# A minibinder for a ribonuclease P protein

The target was the protein component of ribonuclease P, the enzyme that trims the 5′ ends of precursor tRNAs, from a bacterium of the Patescibacteria group.

Target sequence: MLPKKQRIKKGDFAELIRSGRSFYSPNLTLRAMKDNREVKTKSLMAVVVSKKVATKAVTRNFLKRRLKYALVKKSKELRNGFLIAFWLKKDLSKTKYADFEAEVVALLKQANLLNA

The binder was a helical miniprotein of 84 residues.

Starting sequence: QGPVYNSLLKNGATRNDAEFFTAFLAFFKQNGVDVTELERKLQGANYEQAMKILKDFAEEYGRKDPSKKRTADEVLFFAEDAEQ

Predicted complex (target, then binder):
């Protein structure tokens, strides 16, 4: 579960939507930008699973928890000072967690959001 | 800050809600989606009405123009999360 101070706020969403860059994988989209308004704090994150991806709320909550868990595991390796949002393009509820996590990590690397 | 932003404020939206909503209009424009009809439908809408109009527009546009489906889906994903 993401800490409260790492959760993206609505105004930050607006800026991310206007000015961020998107990075794509088969099942995920990552959108990110540098947070020029915050002094070098931990990156702010959001996780999105739409009803189009999974119609049942329990499935959406499961997918959200898995994505949040993967992000928490990488939190010490994440660069500071970014706005980051992930969203799922497909229902991955039956995907092996390891494959799911590898896709998340690959997107973070593609976006240059991990410390070397 | 444009006509839709100001109209939302006049119809009771907070500044944060108006900024969030109009970011989707900007996103559509940046990705080559014609928003003229959408902006016309938004006349007089409050925030909740505007969000419904936006989502309906995105669903229809993505269905009618497959080359814009990714853009439409991204708006639907972000807009749905904001309702939670």
């Amino acid at each position: 579960m993401l800490p409260k101070k790492q959760r993206i706020k609505k105004g930050d969403f607006a800026e991310l939507i206007r000015s961020g860059r998107s990075f794509y994988s088969p099942n995920l989209t990552l959108r990110a930008m540098k947070d020029n308004r915050e002094v070098k704090t931990k990156s702010l994150m959001a996780v999105v699973v739409s009803k189009k991806v999974a119609t049942k709320a329990v499935t959406r909550n499961f997918l959200k928890r898995r994505l949040k868990y993967a992000l928490v595991k990488k939190s010490k390796e994440l660069r500071n000072g970014f706005l980051i949002a992930f969203w799922l393009k497909k229902d991955l509820s039956k995907t092996k967690y390891a494959d799911f996590e590898a896709e998340v990590v690959a997107l973070l690397k593609q976006a240059n959001l991990l410390n070397a | 800050q444009g006509p839709v932003y100001n109209s939302l404020l006049k119809n009771g939206a907070t500044r944060n809600d108006a900024e969030f909503f109009t970011a989707f209009l900007a996103f559509f424009k940046q990705n080559g989606v014609d928003v003229t009809e959408l902006e016309r439908k938004l006349q007089g809408a409050n925030y909740e009405q505007a969000m419904k109009i936006l989502k309906d527009f995105a669903e229809e546009y993505g269905r009618k123009d497959p080359s814009k489906k990714r853009t439409a889906d991204e708006v639907l994903f972000f807009a749905e999360d904001a309702e939670q």

The site lay where a target helix, bearing Lys10, Phe13, Ala14, Ile17 and Arg18, met strands bearing Tyr24, Arg31, Ala46, Val48 and Trp87. A loop containing Ser50, Lys51 and Lys52 ran alongside. The binder faced this surface with its helices 2 and 5.

Structures and binding changes alike were computed from predicted interfaces, not measured. Each trial made one or two swaps in the binder and was compared with the parent, the best design up to that point.

## 1. Ala58 to Leu

Swapping Ala58 to Leu was predicted to be severely damaging, and the starting design remained the parent. Ala58, in helix 4, had no consistent contact with the target, yet the variant could not be placed reliably on the site. The larger side chain may have disturbed the binder's own packing.

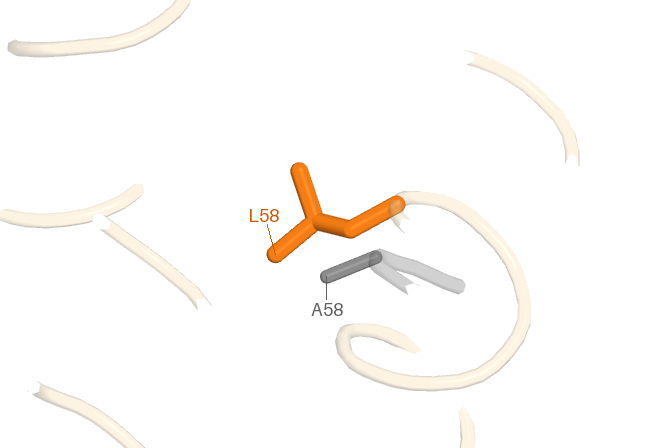
Binder Ala58 to Leu, with no target residue near enough to draw; close-ups show old side chains in gray, new ones in orange and target residues in blue. Here and below, any dashes link polar atoms that lie close in one sampled model; a bond that most other predictions lack is treated as absent in the text.

## 2. Ala23 to Asp and Glu74 to Val

With Ala23 changed to Asp and Glu74 to Val, predicted binding was far weaker, and both swaps were dropped. Ala23, in helix 2, had nestled against target Ala14, Ile17 and Arg18. Glu74, in helix 5, had hydrogen-bonded to target Tyr24 and rested on Trp87. The variant gave no trustworthy complex to inspect. Placing a charge against nonpolar surface or removing the hydrogen bond could each have been responsible.

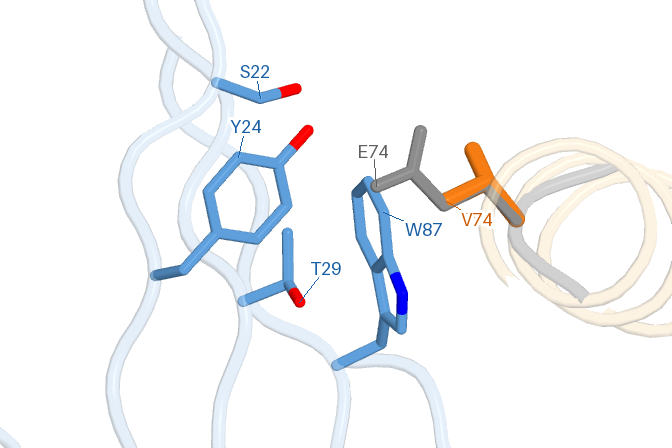
Binder Glu74 to Val, overlaid on the parent's pose, with target Ser22, Tyr24, Thr29 and Trp87.

## 3. Phe20 to Ser and Asp81 to Pro

The pair Phe20 to Ser and Asp81 to Pro was predicted to be tolerated, leaving the parent in place. Phe20, in helix 2, had lain against target Lys10 and Ile17, whereas serine only grazed Lys10 and Ala14. In helix 5, proline gave up the contact Asp81 had made with target Val48. New contacts elsewhere, including binder Glu83 against target Lys64, may have offset the losses.

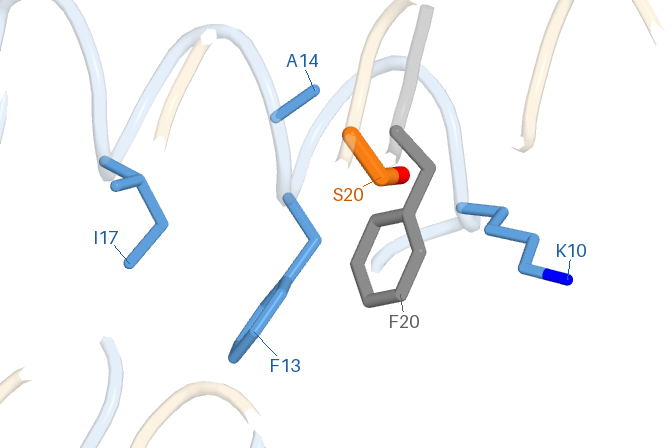
Binder Phe20 to Ser, with target Lys10, Phe13, Ala14 and Ile17.

## 4. Asp81 to Trp

Changing Asp81 to Trp made predicted binding far stronger, and this variant became the parent. Aspartate had reached only target Val48, but tryptophan also engaged Ile8, Lys10, Phe13 and Ala46. Its broad indole ring probably suited this largely nonpolar patch between helix and strand, covering surface that a short, strongly hydrated carboxylate could not. Binder Glu19 also gained a salt bridge to target Arg18.

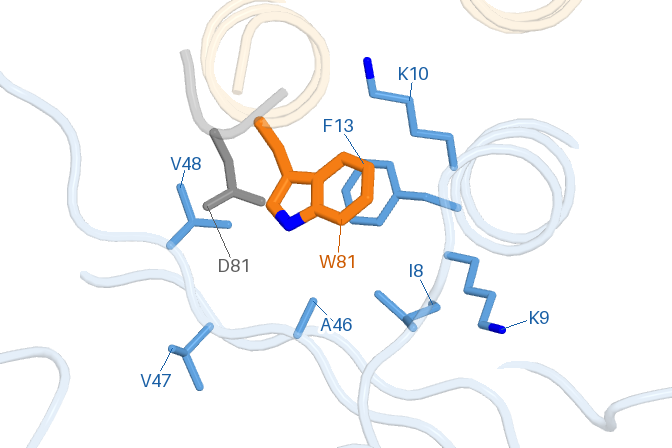
Binder Asp81 to Trp, with target Ile8, Lys10, Phe13, Ala46 and Val48.

## 5. Phe77 to Val and Ala82 to Trp

Together, Phe77 to Val and Ala82 to Trp were computed to be neutral and were not adopted. Both lay in helix 5. Valine kept the contact with target Trp87 and exchanged Ser50 for Val48. Where Ala82 had only brushed target Lys10, tryptophan made a backbone hydrogen bond with it and lay against Lys10, Phe13 and Ala14. Against these gains, binder Phe20 lost touch with target Lys10 and Phe13, and binder Asn16 with Lys10.

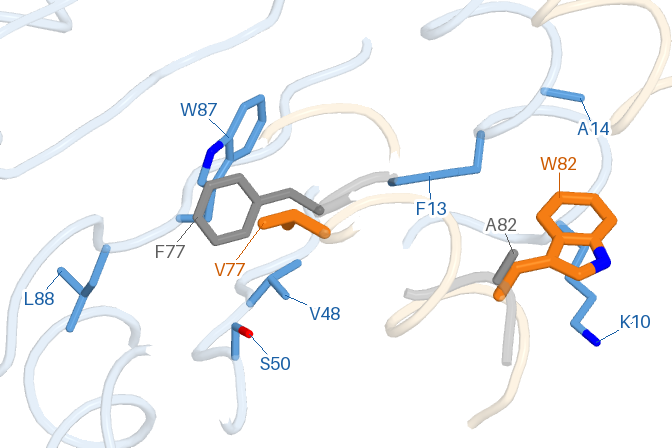
Binder Phe77 to Val and Ala82 to Trp, with target Lys10, Phe13, Ala14, Val48, Ser50 and Trp87.

## 6. Ala82 to Trp

Alone, Ala82 to Trp was computed to be unfavorable, so the parent stood. The tryptophan again met target Lys10, Phe13 and Ala14, and binder Asn16 and Phe20 lost the same contacts as before. The ring may have competed with helix 2 for surface that was already covered. Comparison with trial 5 suggested that Val77 had made up for this cost.

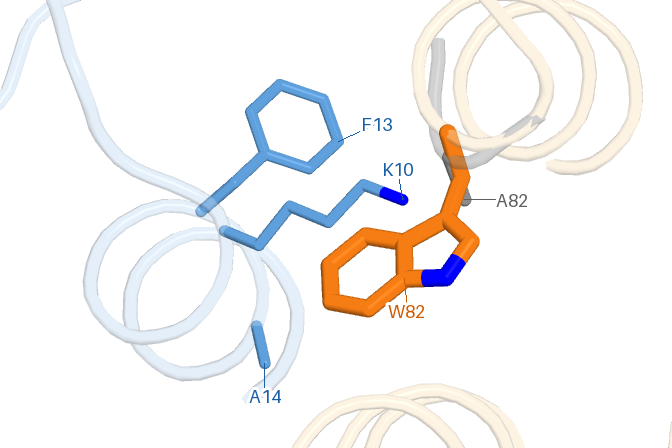
Binder Ala82 to Trp, with target Lys10, Phe13 and Ala14.

## 7. Gln30 to Glu and Phe78 to Met

Swapping Gln30 to Glu and Phe78 to Met weakened predicted binding, and neither was kept. Gln30, in helix 2, had hydrogen-bonded to the backbone of target Arg18. Glutamate, which lacks the amide donor, made only glancing contact. In helix 5, Phe78 had touched target Phe13, Ile17, Arg31 and Trp87, and methionine no longer reached Arg31. Either loss could have explained the result.

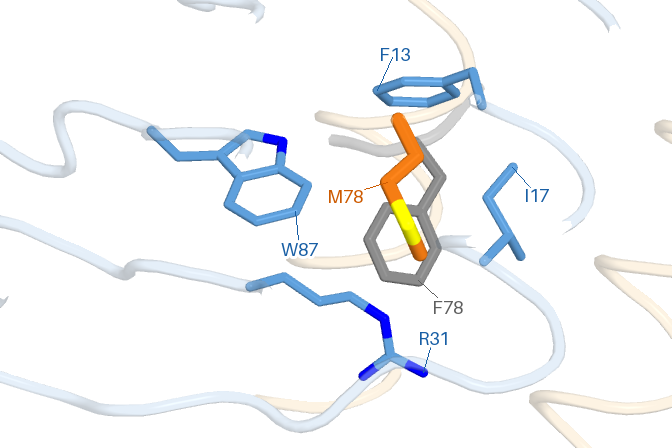
Binder Phe78 to Met, with target Phe13, Ile17, Arg31 and Trp87.

## 8. Tyr61 to Leu

Tyr61 to Leu was predicted to be tolerated but was not carried forward. Neither side chain at this helix 4 position made lasting contact with the target, consistent with the neutral outcome.

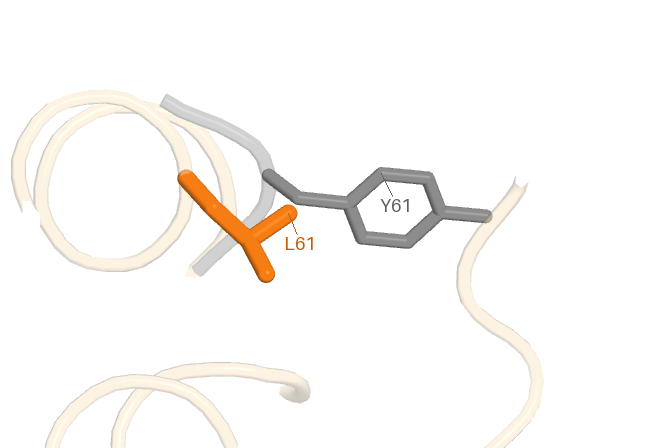
Binder Tyr61 to Leu, with no target residue near enough to draw.

## 9. Trp81 to Ile

The swap of Trp81 to Ile was predicted to be damaging, and tryptophan stayed. Isoleucine held on to target Phe13 and Val48 but fell short of Ile8, Lys10 and Ala46. The salt bridge from binder Glu19 to target Arg18 also disappeared. Nonpolar character alone seemed insufficient here without the reach of the indole.

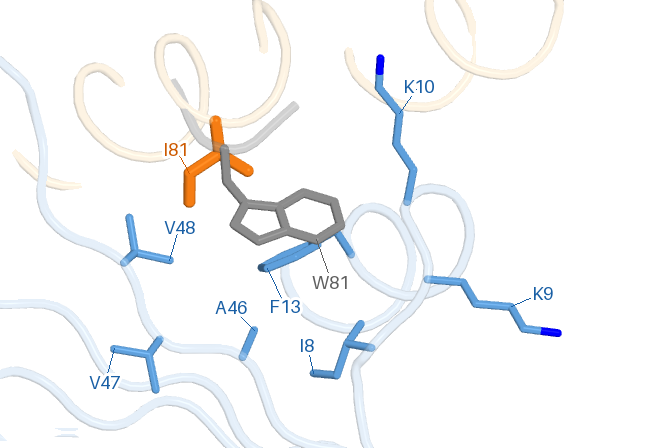
Binder Trp81 to Ile, with target Ile8, Lys10, Phe13, Ala46 and Val48.

## 10. Gln1 to Asn and Phe77 to Ala

Combining Gln1 to Asn with Phe77 to Ala gave weaker predicted binding, and the parent was retained. Position 1, at the binder's tip, had no stable target contact in either form. Phe77 had leaned on target Ser50 and Trp87, while alanine kept only Trp87. Binder Glu59 also lost its salt bridge to target Lys52. The truncation at 77 was the likelier cause, although it was not tested alone.

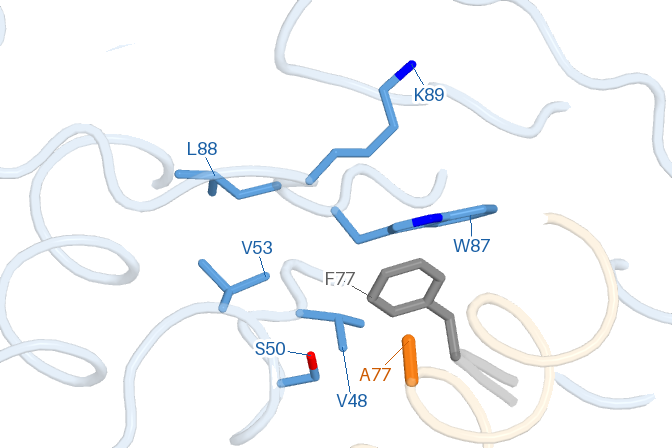
Binder Phe77 to Ala, with target Val48, Ser50, Val53 and Trp87.

## 11. Phe24 to Val and Ala82 to Trp

Phe24 to Val together with Ala82 to Trp was predicted to be advantageous, and both entered the parent. Val24, in helix 2, touched target Ile17 as phenylalanine had. Trp82 again formed its backbone hydrogen bond with target Lys10 and covered Lys10, Phe13 and Ala14, still at the expense of binder Phe20.

Only Val24 distinguished this variant from that of trial 6, so the smaller residue made the difference when Trp82 was present. It may have given the binder's helices room to settle around the new ring, though the target contacts did not establish this.

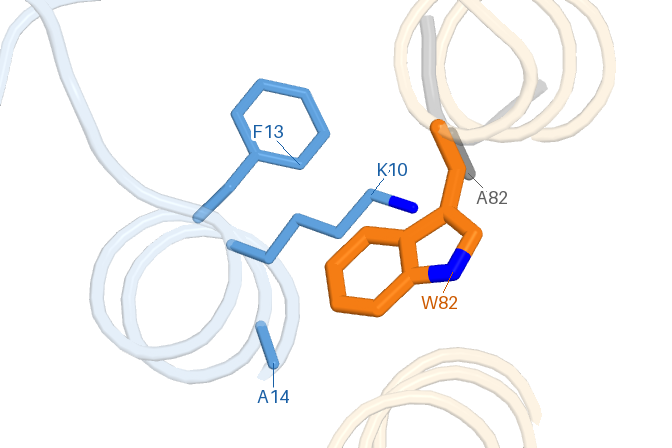
Binder Ala82 to Trp, with target Lys10, Phe13 and Ala14.

## 12. Arg70 to Phe and Trp81 to Leu

The combination of Arg70 to Phe and Trp81 to Leu was computed to be unfavorable and was set aside. Position 70, in helix 5, rested on target Tyr24 with either side chain. Leu81, like isoleucine earlier, reached only target Phe13 and Val48, and binder Trp82 slipped away from target Ala14. The resemblance to trial 9 pointed to the missing indole as the probable cause.

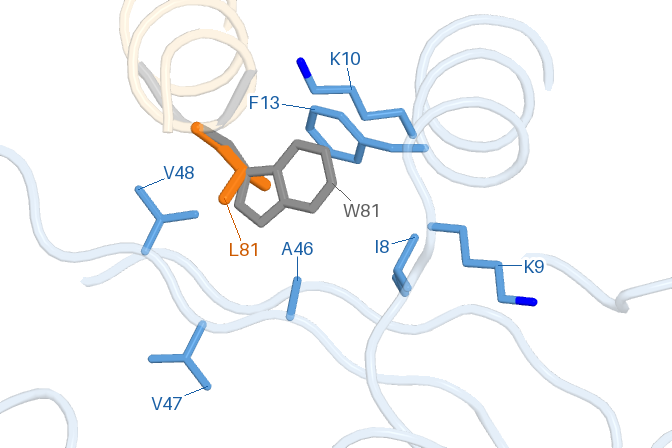
Binder Trp81 to Leu, with target Ile8, Lys10, Phe13, Ala46 and Val48.

## 13. Asn16 to Leu and Phe77 to Ala

After the swaps Asn16 to Leu and Phe77 to Ala, predicted binding was about the same, and the parent did not change. Asn16, in helix 2, had only skimmed target Lys10 and Gly11, whereas leucine settled against Lys10. Ala77 lost target Trp87 and scarcely reached Val48 and Ser50. A gain at one position may have balanced a loss at the other, though contacts also shifted elsewhere.

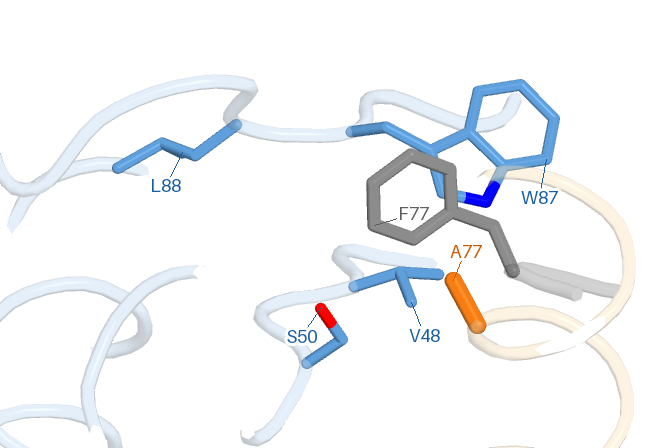
Binder Phe77 to Ala, with target Val48, Ser50, Trp87 and Leu88.

## 14. Glu59 to Asp

Shortening Glu59 to Asp was predicted to be tolerated, and the parent kept glutamate. The swap removed a salt bridge from binder helix 4 to target Lys52. That pairing apparently contributed little, as is common when water competes for both charges.

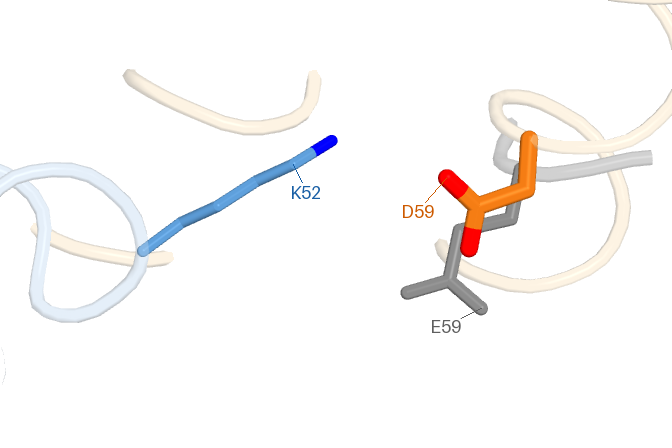
Binder Glu59 to Asp, with target Lys52.

## 15. Asn16 to Leu and Phe77 to Val

Pairing Asn16 to Leu with Phe77 to Val was computed to be favorable, and the variant became the parent. Leu16 again lay against target Lys10, whose long hydrocarbon stem can suit a nonpolar partner. Val77 traded target Ser50 for Val48 while keeping Trp87.

This variant differed from that of trial 13 only at position 77, so valine was preferred to alanine, probably because its branched side chain reached both nonpolar neighbors. The contribution of Leu16 was not isolated.

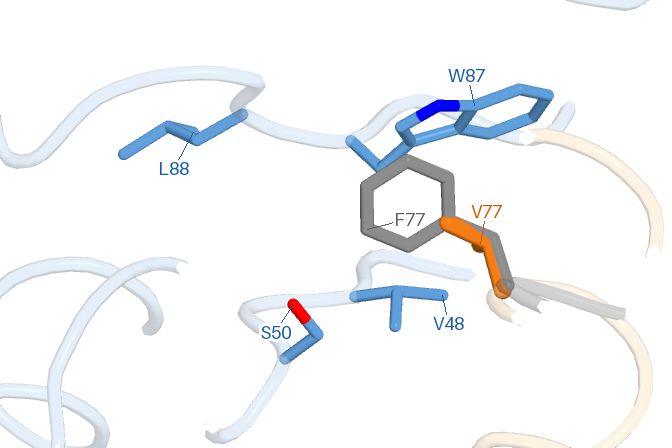
Binder Phe77 to Val, with target Val48, Ser50, Trp87 and Leu88.

## 16. Arg70 to Ile

Arg70 to Ile left predicted binding essentially unchanged and was not adopted. Isoleucine rested on target Tyr24 as arginine had, suggesting that this contact did not depend on a positive charge.

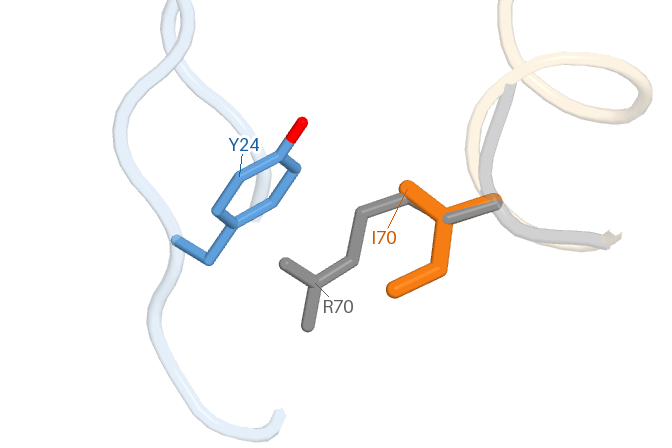
Binder Arg70 to Ile, with target Tyr24.

## The resulting design

The best design was that of trial 15, with predicted binding far stronger than the start's and a confidently modelled interface. It carried Asn16 to Leu, Phe24 to Val, Phe77 to Val, Asp81 to Trp and Ala82 to Trp.

Final sequence: QGPVYNSLLKNGATRLDAEFFTAVLAFFKQNGVDVTELERKLQGANYEQAMKILKDFAEEYGRKDPSKKRTADEVLVFAEWWEQ

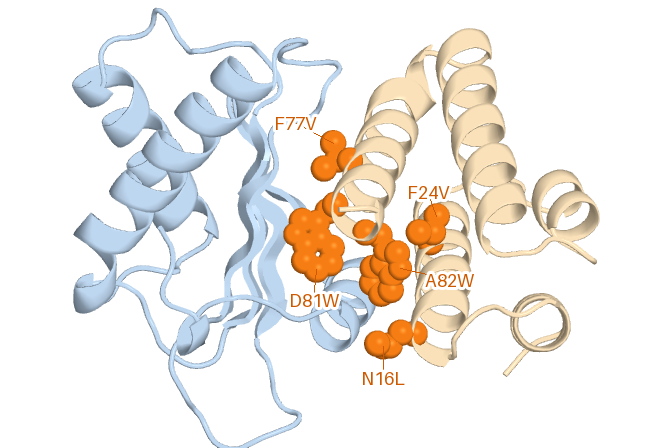
The whole final complex, with the target in pale blue, the binder in pale orange and side chains that differ from the start as orange spheres.

## What this target wants from a binder

The predictions favored a nonpolar face on binder helix 5. The clearest preference was for tryptophan at 81, spanning target Ile8, Lys10, Phe13, Ala46 and Val48. Valine suited 77, against target Val48 and Trp87, and the retained Phe78 bridged the target's helix and strands. Tryptophan at 82 was unfavorable alone but formed part of an improvement alongside valine at 24, so these positions are best considered together.

On helix 2, the favored design set Ala23, Val24 and Phe27 against target Ile17, and Leu16 against target Lys10. It kept hydrogen bonds from binder Gln30 to the target's Arg18 backbone and from binder Glu74 to target Tyr24, although neither was tested alone. Binder positions 59, 61 and 70 accepted their single swaps with little predicted effect.

The predictions argued against a smaller aliphatic residue or aspartate at 81, alanine in place of valine at 77, and leucine at 58, even though Ala58 lay outside the interface. Less certainly, because the swaps came in pairs, they also disfavored acidic residues at 23 and 30, valine at 74 and methionine at 78.